Client: How does a nanobody hold on to a surface where charged side chains sit right beside greasy and aromatic ones? That is the problem at this site on a PD-(D/E)XK nuclease domain-containing protein from Bacillota.

The target sequence is: MSPGGKGTKTGAFWEQVIKPVLEIHYSGLFQTHVPVGNQLFGATYYADFVVQDDTGGIIVSAKWQQVRGTAEQKLLYEIASLISIIRNSDKYRKAYVVLGGTGFSRGARSFLLHNKHLEVLADGYLVEVISLEDFLARANRGEL

The starting nanobody is: EVQLVESGGGLVQAGGSLRLSCVASGITLGSGFNAWYRQPPGNERDWVATIQGGTTSYADSVKGRFTVSRDNAKNTLYLQMNSLEPEDTATYYCWDQRNRIWGQGTLVTVSS

Backbone model:
Amino acid sequence: MSPGGKGTKTGAFWEQVIKPVLEIHYSGLFQTHVPVGNQLFGATYYADFVVQDDTGGIIVSAKWQQVRGTAEQKLLYEIASLISIIRNSDKYRKAYVVLGGTGFSRGARSFLLHNKHLEVLADGYLVEVISLEDFLARANRGEL
Amino acid sequence: EVQLVESGGGLVQAGGSLRLSCVASGITLGSGFNAWYRQPPGNERDWVATIQGGTTSYADSVKGRFTVSRDNAKNTLYLQMNSLEPEDTATYYCWDQRNRIWGQGTLVTVSS
């Protein structure tokens, strides 16, 4: 087990689940672990994937929570950071926030998967929150 | 040519109904992420409703009165607006996330 693979639960999961599906229509068109810009408080944002299409880069951020925890509390900050990154760059056109696992509270899952951030964040349309299953189906059709 | 074209706006009395249409050409809406926004006079563009696959979501101010739907055979997004109030007066825009495009908008005026 490589140090990078061992140290990144999301990395190992995404290599087993998302990456093979991306290879169907986006082989040679995506990169992993990409620094895409700065979060609102200044730290570098590393996207799990960046997928290139005819119109620019698509940021893919995978969020896995198997047990209840505080990860869901940070997601609005991350969505706001992604909006800022996309607005301040000509490289990226949109972002997917892909939710996996069963650990999100019912309220957080409902809010996030119904994209209710659109009601509270300006330019929220730049970020789509999507379930892992629906993301994989869309990627498998080449429709990201 | 890729575009979204809204129609169905107009003048309507409070309590009335309108159905807005957004026809996509040059692209396919499919089961993607589509939204309605509105811009009241002198204000910022506010989210109204989203359809994503078969799931719909609504801003609190329109929930129960507005219904978003999509007809893939006609490649058209709809917004059915019932029980209209003067505060619903705005230019309504459709959005397609996959292609990152807006329509030109259709004006809805609700008189008291």
């Amino acid at each position: 087990m490589s140090p990078g693979g061992k140290g990144t639960k999301t990395g190992a999961f995404w290599e087993q689940v998302i990456k093979p599906v991306l290879e169907i229509h986006y082989s040679g068109l995506f990169q992993t672990h990409v620094p895409v810009g700065n979060q609102l408080f200044g730290a570098t944002y590393y996207a799990d994937f960046v997928v290139q299409d005819d119109t620019g880069g698509i940021i893919v951020s995978a969020k896995w929570q198997q047990v209840r925890g505080t990860a869901e509390q940070k997601l609005l900050y991350e969505i706001a950071s992604l909006i800022s990154i996309i607005r301040n760059s000509d490289k990226y056109r949109k972002a997917y926030v892909v939710l996996g696992g069963t650990g999100f509270s019912r309220g957080a899952r409902s809010f996030l998967l119904h994209n209710k951030h659109l009601e509270v964040l300006a330019d929220g349309y730049l970020v789509e929150v999507i379930s892992l299953e629906d993301f994989l189906a869309r990627a498998n059709r080449g429709e990201l | 040519e890729v575009q979204l074209v809204e129609s169905g706006g107009g003048l309507v009395q409070a309590g009335g109904s309108l159905r807005l249409s957004c026809v996509a050409s040059g692209i396919t809406l499919g089961s993607g992420f589509n939204a309605w926004y509105r811009q009241p006079p002198g204000n910022e563009r506010d989210w109204v409703a989203t359809i994503q696959g078969g799931t719909t979501s609504y801003a609190d101010s329109v929930k129960g009165r507005f219904t978003v739907s999509r007809d893939n055979a006609k490649n058209t997004l709809y917004l059915q607006m019932n029980s209209l109030e003067p505060e619903d007066t705005a230019t309504y825009y459709c959005w397609d996330q996959r292609n990152r495009i807006w329509g030109q908008g259709t004006l809805v005026t609700v008189s008291s």

Consultant: It has to cover the nonpolar patches while leaving polar groups either a partner or access to water. The site spans helices, strands and loops, with the target's Leu118 and Tyr125 among charged residues such as Lys94, Lys116 and Glu128. Numbering runs sequentially along each chain, without an antibody scheme. All structures and binding effects here come from computation, not experiment.

Client: Every swap is in the nanobody, and each step builds on the best design so far. What about glutamate in place of Arg98 and glutamine in place of Arg100, both in CDR3?

Consultant: The pair is predicted to be severely harmful. Arg98 hydrogen bonds to the backbone of the target's Gly142 and Glu143, while Arg100 forms a salt bridge with the target's Asp53. The variant has no reliable binding pose to inspect. Putting a negative charge near the target's acidic tail may contribute, but the swaps cannot be separated.

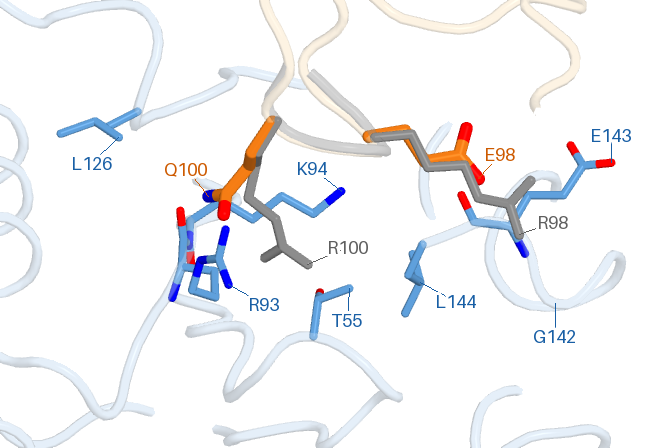
Glu98 and Gln100, laid onto the earlier pose, near the target's Arg93, Lys94 and Glu143, with old side chains gray, new ones orange and target residues blue. In every panel, a dashed line is a polar contact in that particular model; the discussion ignores those that don't recur across predictions.

Client: And serine in place of Thr55 in CDR2, with isoleucine in place of Trp95 in CDR3?

Consultant: This step is predicted to be beneficial, and both swaps carry forward. Thr55 rests against the target's His114, whereas serine makes no lasting contact. Ile95 lies against the target's Tyr125, as tryptophan did. The binder's Gln97 gains contacts with the target's Lys94 and Tyr125, though its Tyr37 loses touch with that tyrosine. Smaller side chains may let the surfaces settle differently, but neither swap can take the credit alone.

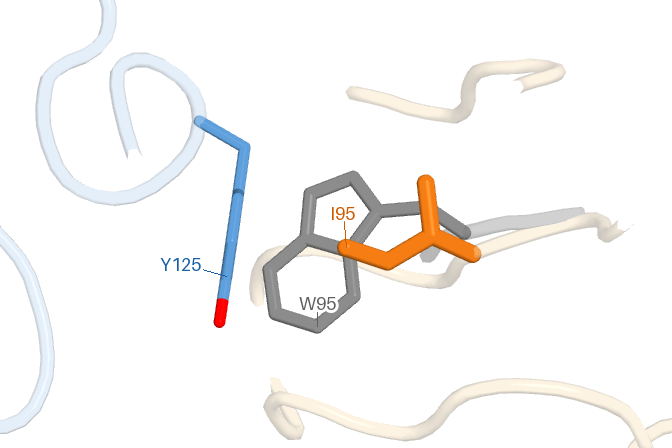
Isoleucine in place of Trp95, beside the target's Tyr125.

Client: What happens with proline in place of Ser57 and tryptophan in place of Ala59, in CDR2?

Consultant: Together they are predicted to be strongly deleterious. Ser57 hydrogen bonds to the backbone of the target's His114, and Ala59 only grazes the target's Lys116 and Glu119. No dependable pose emerges. Proline cannot donate a hydrogen bond and tryptophan needs far more room than alanine, so either could be responsible.

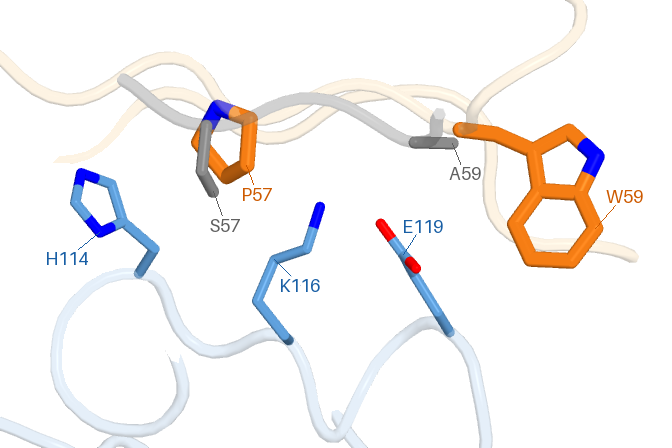
Pro57 and Trp59 with the target's His114, Lys116 and Glu119.

Client: How about isoleucine in place of Phe33, in CDR1?

Consultant: That swap is predicted to be very harmful. The phenylalanine ring lies against the target's Asn115, Leu118 and Glu128, and with isoleucine the complex has no convincing arrangement. Both residues are hydrophobic, so I infer that the ring's reach or flat shape matters.

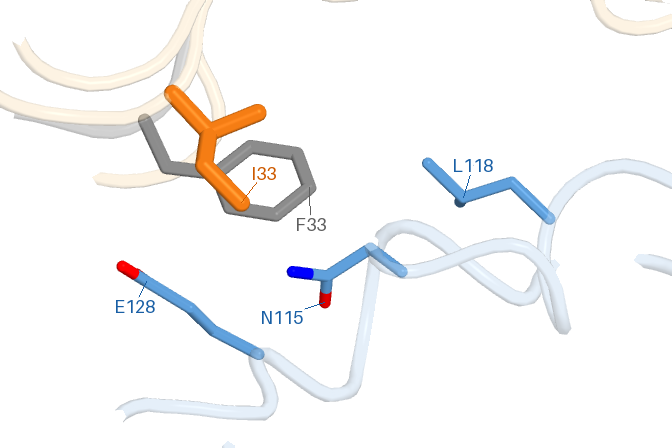
Isoleucine in place of Phe33, among the target's Asn115, Leu118 and Glu128.

Client: And phenylalanine in place of Gln97, in CDR3?

Consultant: It is predicted to be neutral, so the best design so far keeps glutamine. Gln97 hydrogen bonds to the target's Lys94 and to the backbone of its Tyr125. Phenylalanine gives up those bonds and leans on the target's Leu118 and Tyr125, while the binder's Phe33 loses contact with Leu118. The gains and losses seem to cancel.

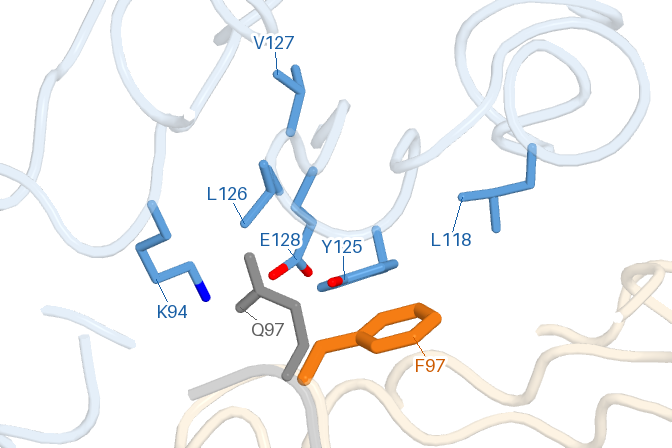
Phenylalanine in place of Gln97, near the target's Lys94, Leu118 and Tyr125.

Client: What of asparagine in place of Tyr58 in CDR2, with tyrosine in place of Arg100?

Consultant: The combination is predicted to be highly deleterious. Tyr58 bonds to the target's Lys116 through its own backbone, and Arg100 by now rests on the target's Arg93 and Leu126. The variant has no trustworthy pose. A stiff ring may fit poorly where a flexible arginine lay, but the change at 58 could equally be the cause.

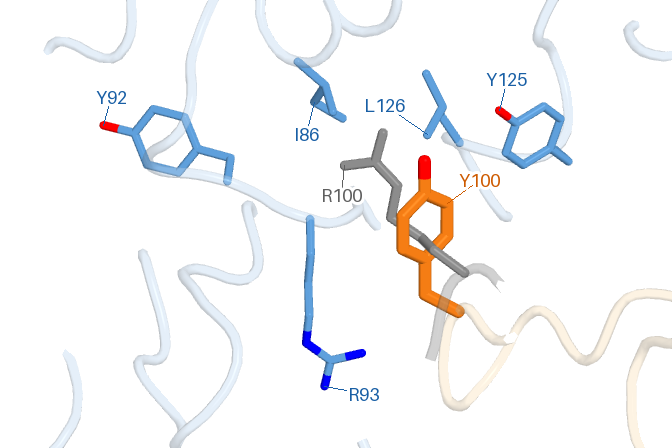
Tyrosine in place of Arg100, near the target's Tyr92, Arg93 and Leu126.

Client: At the same positions, what about glutamine in place of Tyr58 and glutamate in place of Arg100?

Consultant: This pair is predicted to be harmless, but brings no gain and is not kept. Gln58 retains the backbone bond to the target's Lys116, which needs no aromatic ring. Glu100 forms a salt bridge with the target's Arg93 but leaves Leu126, and the binder's Gln97 loses its bond to Lys94 and its packing on Tyr125. Those losses may offset the new charge pair.

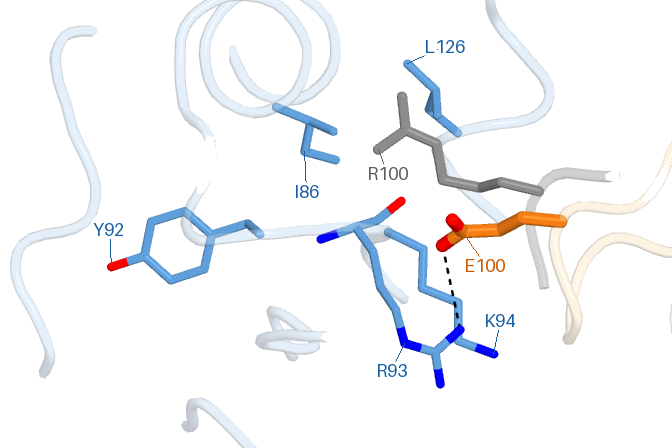
Glutamate in place of Arg100, near the target's Arg93, Lys94 and Leu126.

Client: How does threonine in place of Ser57 fare?

Consultant: It is predicted to be severely harmful. Serine both touches the target's His114 and bonds to its backbone, but threonine scarcely reaches that residue. The binder's Ser31, Phe33 and Trp47 also lose contacts with the target's Arg141, Leu118 and Lys116, respectively, although new contacts appear elsewhere. The added methyl group probably keeps the hydroxyl from its partner and shifts the fit.

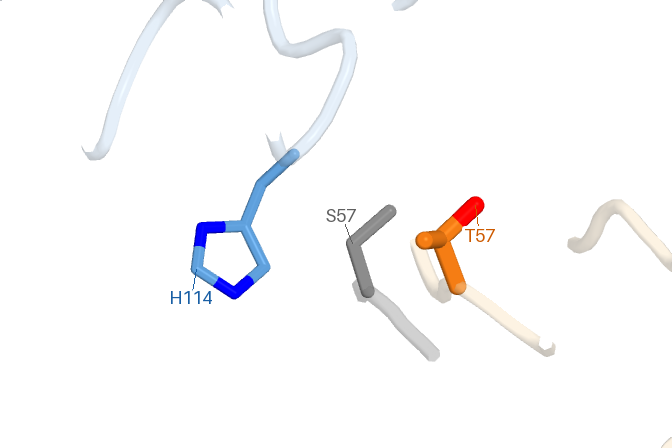
Threonine in place of Ser57, beside the target's His114.

Client: And threonine in place of Phe33?

Consultant: The swap is predicted to be strongly deleterious. No credible pose remains to replace the ring's contacts with the target's Asn115, Leu118 and Glu128. Threonine and isoleucine differ in polarity, but both are shorter than phenylalanine and branch next to the backbone, which again suggests a need for reach or shape.

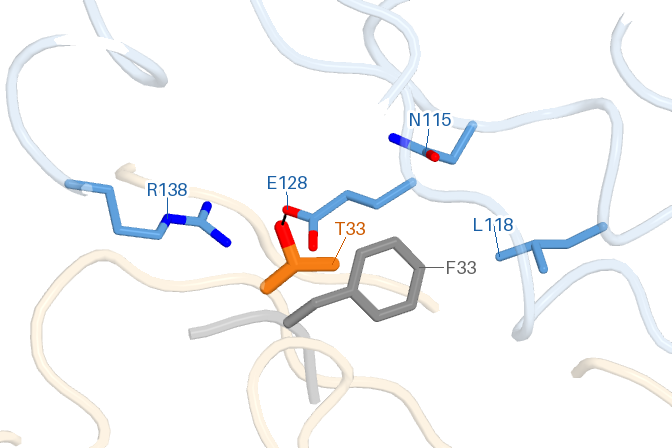
Threonine in place of Phe33, near the target's Asn115, Leu118 and Glu128.

Client: What about leucine in place of Gln97, with glycine in place of Arg100?

Consultant: These are predicted to be very harmful together, and the binder's placement becomes uncertain. Leucine cannot make glutamine's side-chain bonds to the target's Lys94 and Tyr125, though losing them was tolerated with phenylalanine. Glycine removes the side chain lying on the target's Arg93 and Leu126 and may loosen the loop. This step cannot apportion the blame.

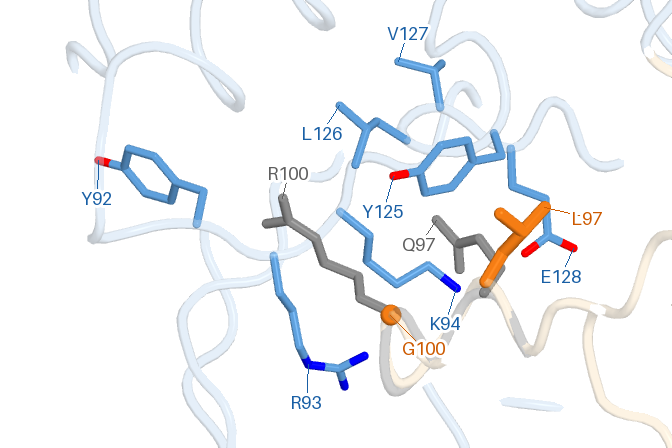
Leu97 and Gly100, laid onto the earlier pose, near the target's Arg93, Lys94, Tyr125 and Leu126.

Client: And lysine in place of Gln52, in CDR2?

Consultant: Lysine is predicted to be highly deleterious. Gln52 hydrogen bonds to the target's Asn115, Glu128 and Val129 backbone, and the variant finds no reliable pose. A positive charge near Glu128 might look attractive, but an amide both donates and accepts hydrogen bonds, whereas lysine's amino group only donates. The site seems to need that versatility at glutamine's length.

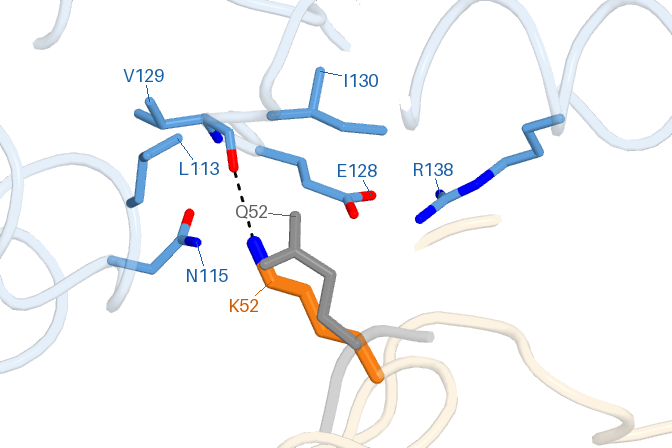
Lysine in place of Gln52, near the target's Asn115, Glu128 and Val129.

Client: What does proline in place of Gly32 do, in CDR1?

Consultant: It is predicted to be severely harmful. Gly32 only brushes the target's Arg138, so lost contacts hardly explain why no dependable pose results. Glycine allows backbone angles that proline forbids, and the loop may need them to position the binder's neighboring Phe33.

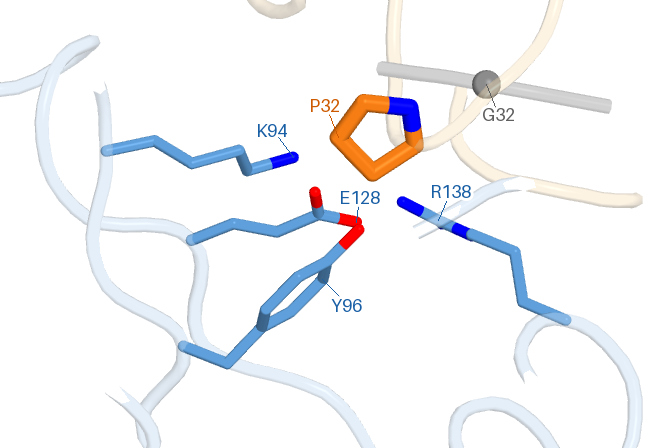
Proline in place of Gly32, laid onto the earlier pose, near the target's Lys94, Glu128 and Arg138.

Client: How about alanine in place of Gln97?

Consultant: Alanine is predicted to be helpful, and it joins Ser55 and Ile95 in the best design so far. Glutamine's bonds to the target's Lys94 and Tyr125 disappear, leaving only a faint touch on Tyr125. The contacts do not explain the gain. Perhaps those bonds did not repay the cost of taking a flexible polar side chain out of water.

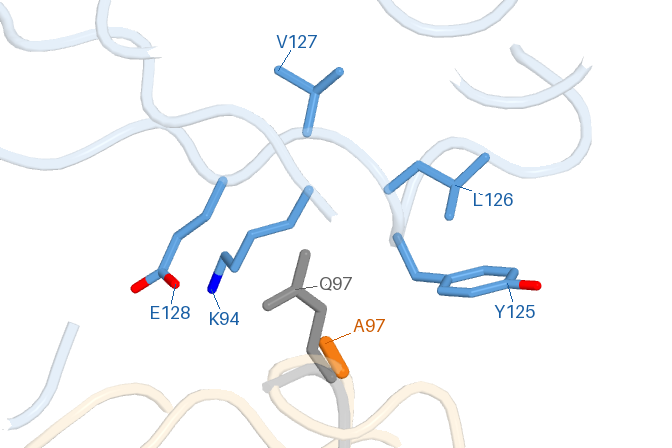
Alanine in place of Gln97, near the target's Lys94 and Tyr125.

Client: Then what about leucine in place of Ala97?

Consultant: That is predicted to be strongly deleterious, so alanine stays. Leucine presses on the target's Tyr125 more than alanine does, but the binder's Arg100 loses its bond to the backbone of the target's Tyr92, and its Arg98 is no longer near the like charge of Arg93. Size alone cannot be the reason, since phenylalanine matched glutamine. Leucine's branched shape may displace the loop.

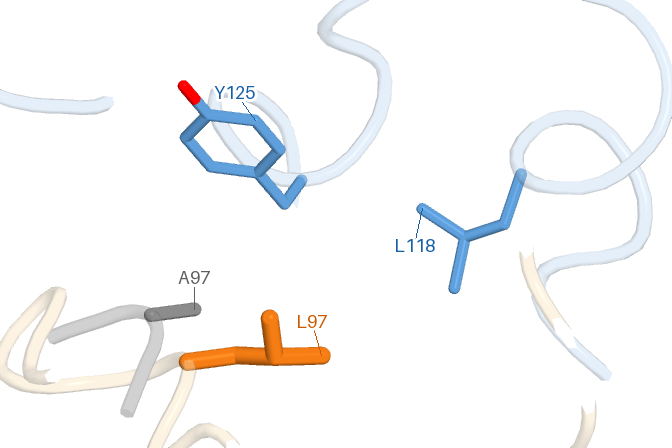
Leucine in place of Ala97, near the target's Leu118 and Tyr125.

Client: And tyrosine in place of Ser31 in CDR1, with asparagine in place of Gln52?

Consultant: The pair is predicted to be harmful and is not kept. Ser31 hydrogen bonds to the target's Arg141, while tyrosine only skims Arg138 and Arg141. The shorter Asn52 keeps a bond to the target's Glu128 and gains one to Arg138, but loses Asn115 and the Val129 backbone. Either set of losses could account for the decline.

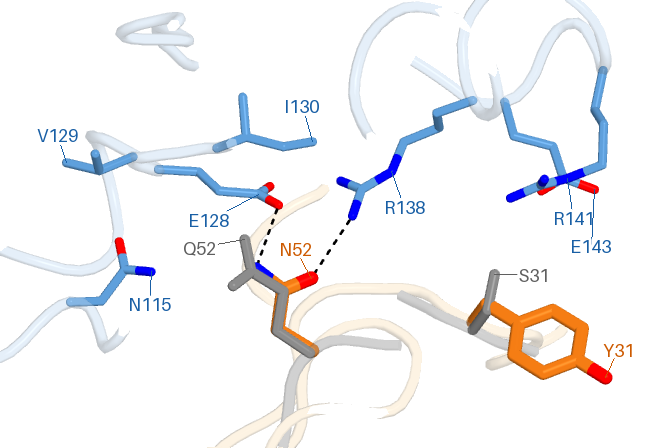
Tyr31 and Asn52 near the target's Asn115, Glu128, Arg138 and Arg141.

Client: Which design comes out best overall?

Consultant: The one with serine in place of Thr55, isoleucine in place of Trp95 and alanine in place of Gln97. It is predicted to bind far better than the start, and its interface is modelled with confidence.

Its sequence is: EVQLVESGGGLVQAGGSLRLSCVASGITLGSGFNAWYRQPPGNERDWVATIQGGSTSYADSVKGRFTVSRDNAKNTLYLQMNSLEPEDTATYYCIDARNRIWGQGTLVTVSS

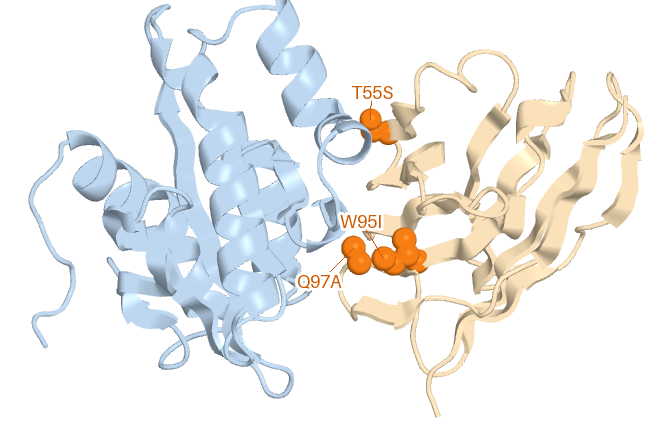
The whole final complex, with the target pale blue, the binder pale orange and side chains that differ from the start as orange spheres.

Client: So what does this target want from a binder?

Consultant: The predictions favor an aromatic ring at binder position 33 against the target's Asn115, Leu118 and Glu128, glutamine at 52 bonding to Asn115, Glu128 and Val129, and a small serine at 57 for the His114 backbone. They favor glycine over proline at 32 and alanine at 97, with Ser55 and Ile95 supported only as a pair.

The binder's Trp47 and Asp60 hold the target's helix around Lys116, and its Ile95 and Trp102 cover Tyr125. Its Ser31 bonds to Arg141, Arg98 to the target's tail and Arg100 to the Tyr92 backbone, though none of these was changed alone. Positions 58 and 100 tolerate glutamine and glutamate together.

The swaps to avoid, by these predictions, are isoleucine or threonine at 33, lysine at 52, threonine at 57, proline at 32 and leucine at 97. A close fit appears to matter more here than added contacts.